# Designing a minibinder against an Acinetobacter pilin

Target, a pilin from Acinetobacter: MSEAIIQGSHAKTLVNETFIANGITYLPDIAQEYNSRSITEKQTRYVSNIHLADDGVITITITNQMNVGLPATVLGKTLVMTPNIGGAKLANTQGSIDWACASDSSATAVAKNLVADIGTLPSAYVPPECQ

Starting binder, 94 residues: DSKKERLKRALKIALRFVKKFKEVGDKKAAEKLEKALKEYKGDDKKGAKKIAKETKELLKTVKVHKFIKRVFLRFLIRNIPKARKELRKILKLV

The site is a mostly helical stretch of the target from L14 to R37, faced by the binder's helix 1, its helix 4 and the loop leading into helix 4. All structures and outcomes here come from computer prediction, not from laboratory measurement. Every change is made to the binder, and each variant is compared with the best design so far.

## Helix 1 and the loop at position 43

Weaker or stronger: the binder with K4E? Neither, according to the prediction. Position 4 lies early in helix 1, where neither lysine nor glutamate keeps a steady contact with the target. That is probably why reversing the charge matters so little, and the starting design stays in place.

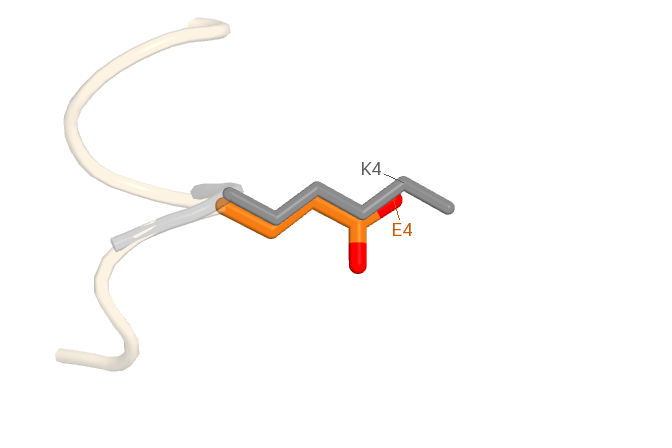
K4E, with the old side chain in gray and the new in orange; target residues, blue in these close-ups, are too distant to appear here. Each close-up shows one of several predicted models, with close polar atoms joined by dashes; the text follows the consensus of the predictions, so the two can differ.

Does F17R reduce how well the binder holds onto the target? Yes, the predicted hold is greatly reduced. F17, in helix 1, rests against the target's Y26, D29 and I30, whereas the arginine variant cannot be placed reliably on the target. A charged side chain is probably a poor substitute for a nonpolar ring beside Y26 and I30, even with the acidic D29 nearby.

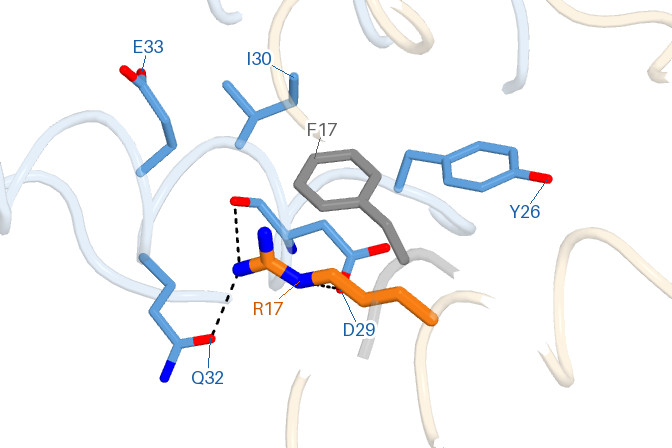
F17R, shown with target residues Y26, D29, I30, Q32 and E33.

Is D43G an upgrade? No, it is predicted to be more of a sidegrade. This loop position makes no lasting contact with the target before or after the change, so removing its acidic side chain appears to cost the interface nothing. D43 stays.

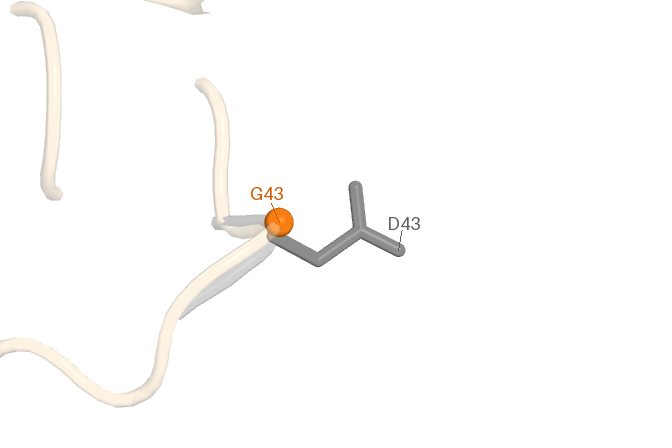
D43G, with no target residue near enough to be drawn.

Weaker or stronger: the binder with F17Y? Weaker, in the model. Tyrosine still meets the target's Y26 and D29 but loses I30. Elsewhere, the binder's F67 parts from target L14, and its V71 from target E33. The added hydroxyl may fit poorly in this spot and shift the binder, which would agree with arginine's result: position 17 seems to favor a nonpolar side chain.

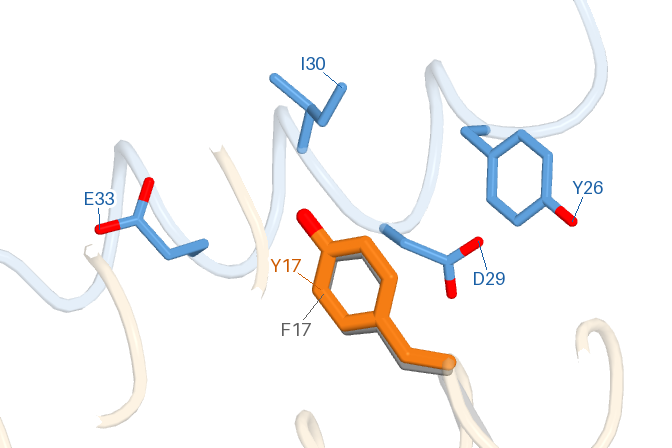
F17Y, shown with target residues Y26, D29, I30 and E33.

## Helix 4 and the loop leading into it

Does F67W loosen the binder's hold? Yes, the computed hold is reduced. F67, in helix 4, lies against the target's L14, E17, T18 and A21. Tryptophan keeps L14, E17 and A21 and trades packing on T18 for a hydrogen bond to it. The new bond apparently does not make up for fitting a bulkier ring onto this surface.

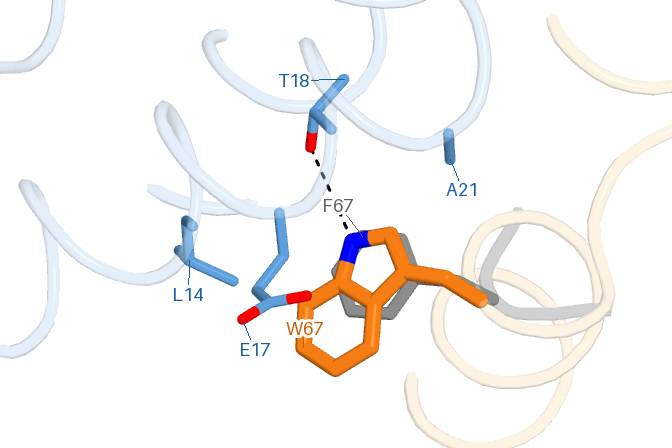
F67W, shown with target residues L14, E17, T18 and A21.

Is H65L an upgrade? No, it is predicted to be a large downgrade. H65, in the loop before helix 4, touches the target's A21 and makes a backbone hydrogen bond to N22. Leucine keeps A21, but the bond disappears and the binder's F67 loses its own contact with A21. Since leucine has the same backbone atoms, the side chain may be affecting how the loop sits.

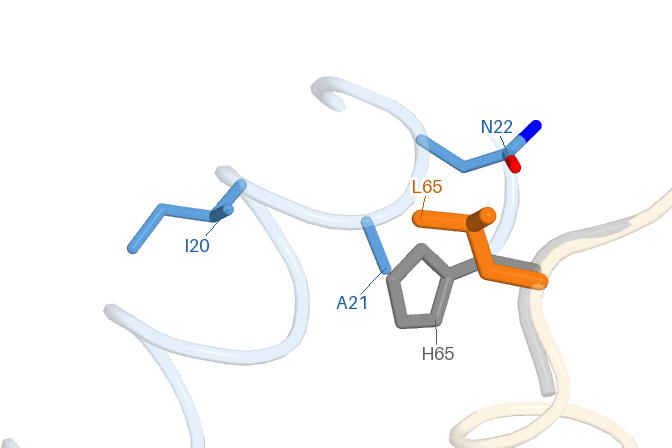
H65L, shown with target residues I20, A21 and N22.

Weaker or stronger: the binder with F67Y? Much weaker, by prediction. Tyrosine keeps the target's L14 and E17 but gives up T18 and A21. Both replacements for F67 add size and a polar group, and both fare worse, suggesting that this patch suits a plain phenyl ring.

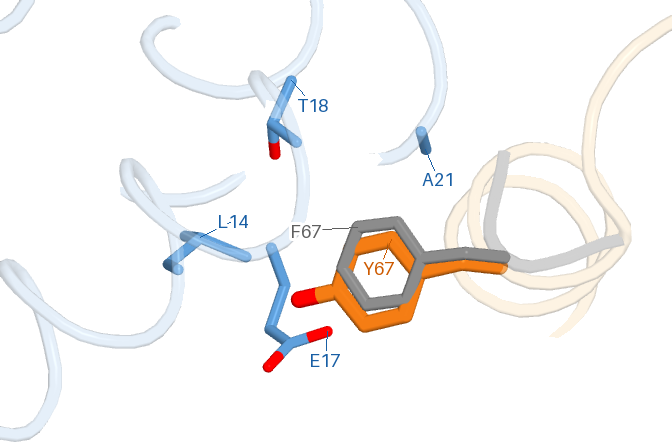
F67Y, shown with target residues L14, E17, T18 and A21.

## Facing the target from A21 to Q32

Does K20H reduce the binder's grip? No, the modelled grip is about the same. K20, in helix 1, packs against the target's Y26 and D29, forms a salt bridge with D29 and hydrogen-bonds to the backbone of T25. Histidine keeps Y26 and hydrogen-bonds to D29, while the T25 bond goes, as does the contact between binder F17 and Y26. A polar partner for D29 may be enough here, though K20 is retained.

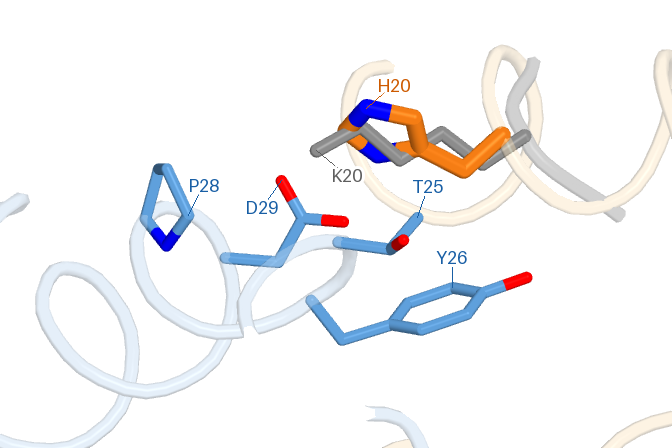
K20H, shown with target residues T25, Y26, P28 and D29.

Is H65Y an upgrade? No, the prediction is a steep downgrade. Like leucine, tyrosine still touches the target's A21 but loses the backbone bond to N22. An aromatic ring alone evidently cannot stand in for histidine, whose compact, polar ring may suit this loop better.

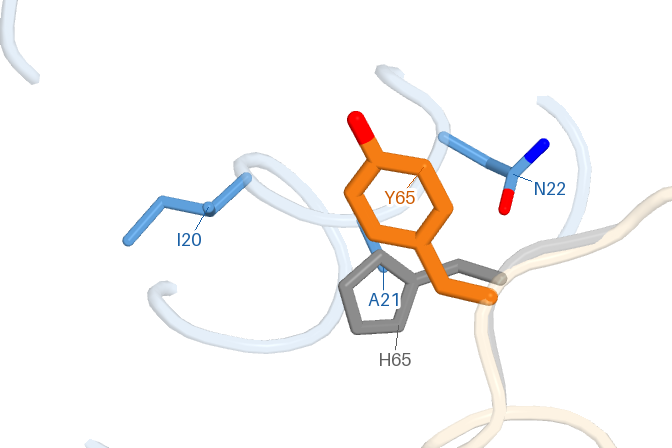
H65Y, shown with target residues I20, A21 and N22.

Weaker or stronger: the binder with R16Q? Stronger, in the prediction, and this variant becomes the best design so far. R16, in helix 1, forms a salt bridge with the target's D29 and leans on Q32, while glutamine only grazes the two. The contacts do not explain the gain. One possibility is that D29, already paired with the binder's K20, has little use for a second positive partner.

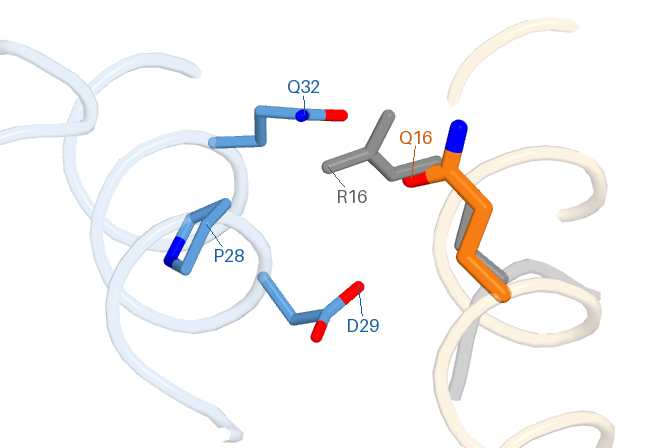
R16Q, shown with target residues P28, D29 and Q32.

With R16Q in place, does F21W reduce the hold on the target? Yes, the hold is predicted to slacken. F21, in helix 1, packs against the target's Y26, and tryptophan keeps that contact while adding a hydrogen bond to it. As at position 67, the larger ring may carry a cost that the extra bond does not repay.

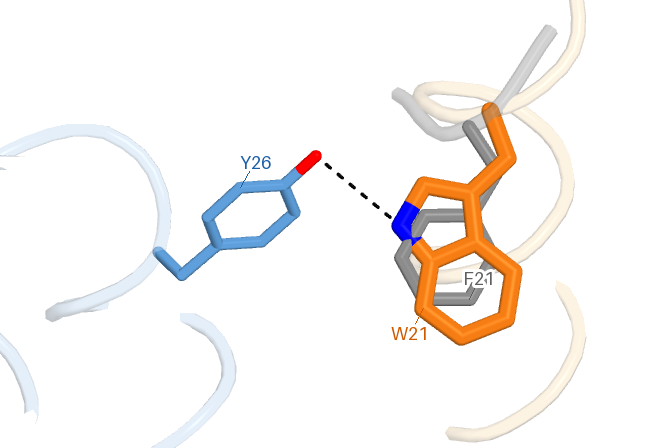
F21W, shown with target residue Y26.

Is H65L an upgrade in the design carrying R16Q? No, it is again a large predicted downgrade. Here H65 touches the target's A21 but already lacks the backbone bond to N22, so losing that bond cannot be the whole explanation. Leucine keeps A21, and the binder's F67 once more comes away from it. The preference for histidine holds, though the contacts leave its cause unclear.

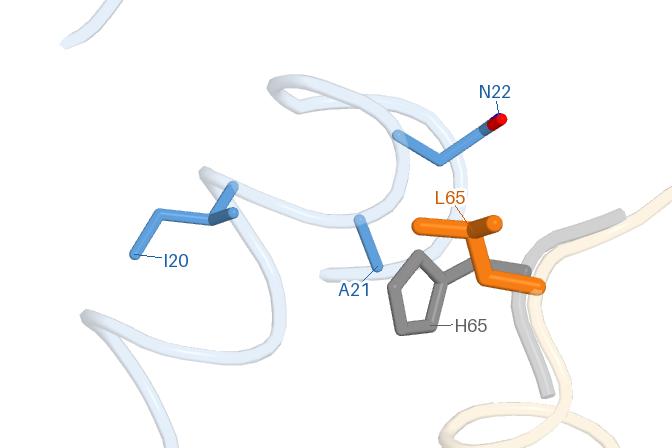
H65L in the design carrying R16Q, shown with target residues I20, A21 and N22.

## Along helix 4

Weaker or stronger: the binder with I68L? Neither, as modelled. I68 sits against the target's A21 and Y26, and leucine also reaches I30. The binder's Q16 gains a hydrogen bond to target Q32, while its F67 loses A21. Gains and losses may cancel in this swap between similar nonpolar side chains, and I68 is kept.

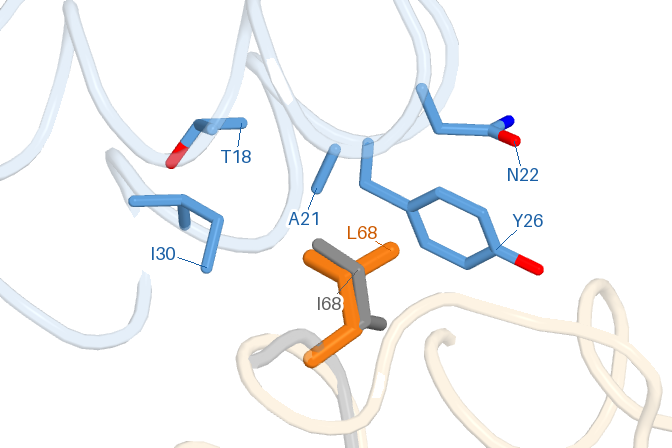
I68L, shown with target residues T18, A21, N22, Y26 and I30.

Does F75H reduce how well the binder holds on? No, the predicted hold becomes firmer, and the best design so far now carries both R16Q and F75H. Either ring packs against the target's E33. The new contacts arise in helix 1, where I13 reaches target E33 and Q16 hydrogen-bonds to target Q32. The smaller side chain may let the binder settle more closely against this end of the site.

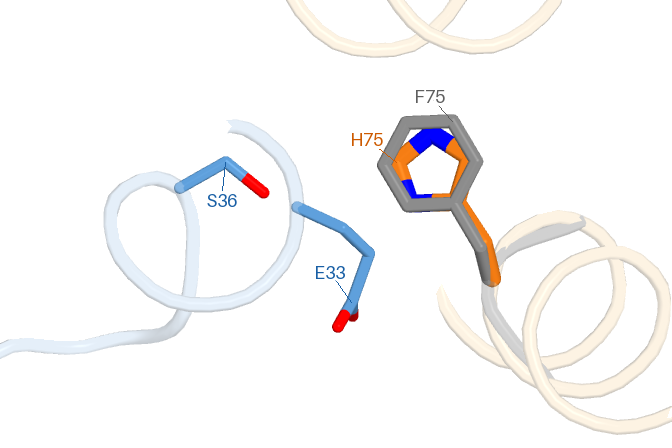
F75H, shown with target residues E33 and S36.

Is H75L an upgrade? No, it is computed to be a sidegrade, so H75 stays. Leucine lies against the target's E33 just as histidine does. Since a nonpolar side chain serves about equally well, histidine's advantage over phenylalanine probably owes more to size than to polarity.

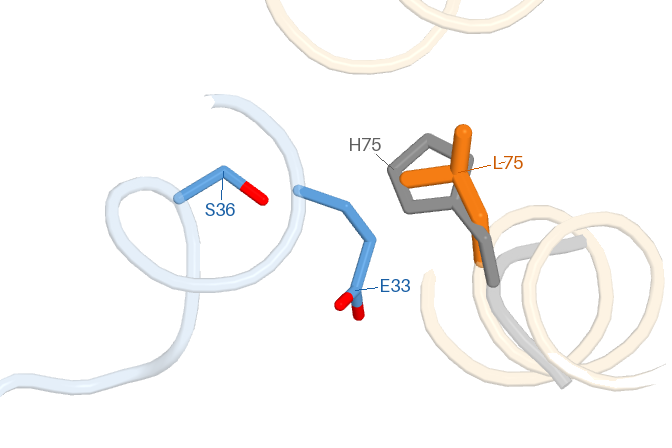
H75L, shown with target residues E33 and S36.

Weaker or stronger: the binder with I68V? Neither, the prediction says. The shorter valine keeps the target's Y26 and lets go of A21. Isoleucine, leucine and valine all reach Y26, which may be what matters most at this position. I68 remains.

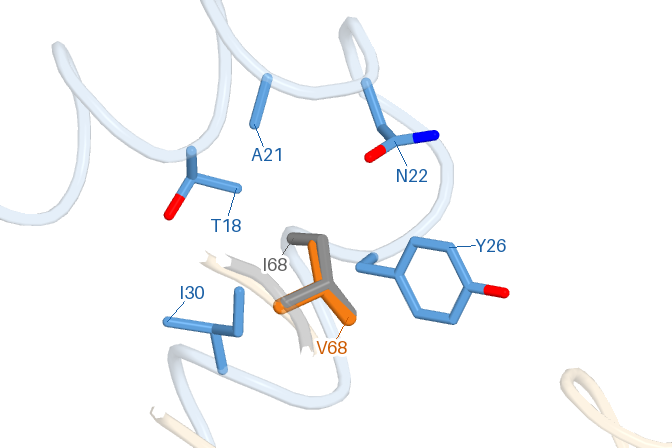
I68V, shown with target residues T18, A21, N22, Y26 and I30.

Does V71A weaken the hold? No, the expected hold is essentially unchanged. V71 packs against the target's I30 and E33, whereas alanine only brushes I30. That packing seems to contribute little, and the change is not carried forward.

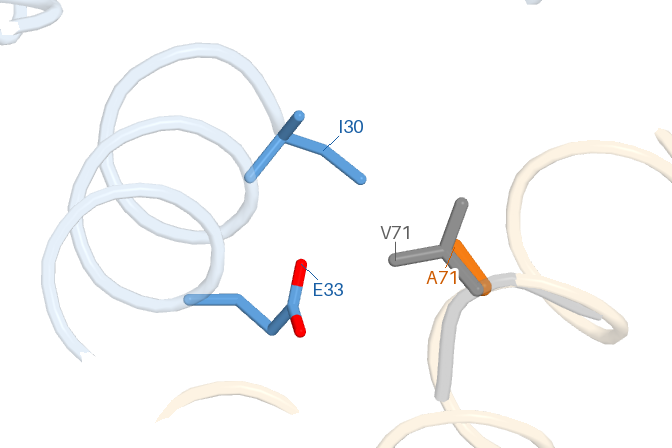
V71A, shown with target residues I30 and E33.

## What this target wants from a binder

The best design overall carries R16Q and F75H. It ranks far above the starting design, and its interface is predicted with confidence.

Final binder: DSKKERLKRALKIALQFVKKFKEVGDKKAAEKLEKALKEYKGDDKKGAKKIAKETKELLKTVKVHKFIKRVFLRHLIRNIPKARKELRKILKLV

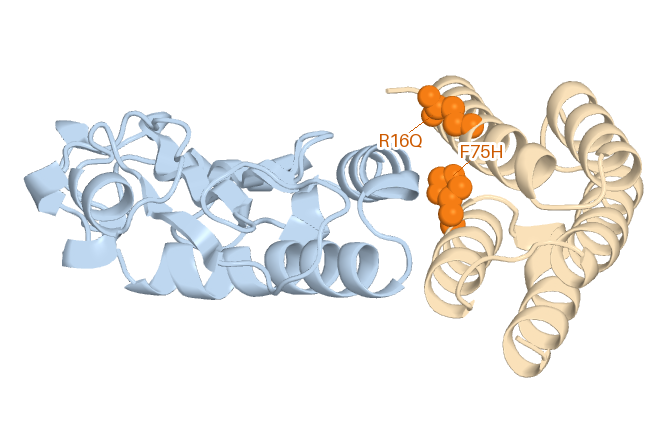
The whole final complex, with the target in pale blue, the binder in pale orange and the side chains that differ from the start as orange spheres.

The predictions favor an interface carried by three phenylalanines and a histidine. The binder's F17 covers the target's Y26, D29 and I30, its F21 meets Y26, and its F67 spans L14, E17, T18 and A21. Beside A21, the binder's H65 does far better than leucine or tyrosine, for reasons the contacts do not settle.

Toward the target's D29, Q32 and E33, the predictions favor glutamine over arginine at binder position 16, and histidine over phenylalanine at 75, where leucine does about as well as histidine. Other binder positions are more forgiving: 20 accepts lysine or histidine as a partner for D29, 68 accepts isoleucine, leucine or valine, and 71 accepts valine or alanine. The changes at 4 and 43, away from the target, make little difference.

The predictions argue against arginine or tyrosine at 17, tryptophan at 21, and tryptophan or tyrosine at 67. They also caution against judging a change by its polar bonds alone: both tryptophans add a hydrogen bond and fare worse, while R16Q gives up a salt bridge and fares better.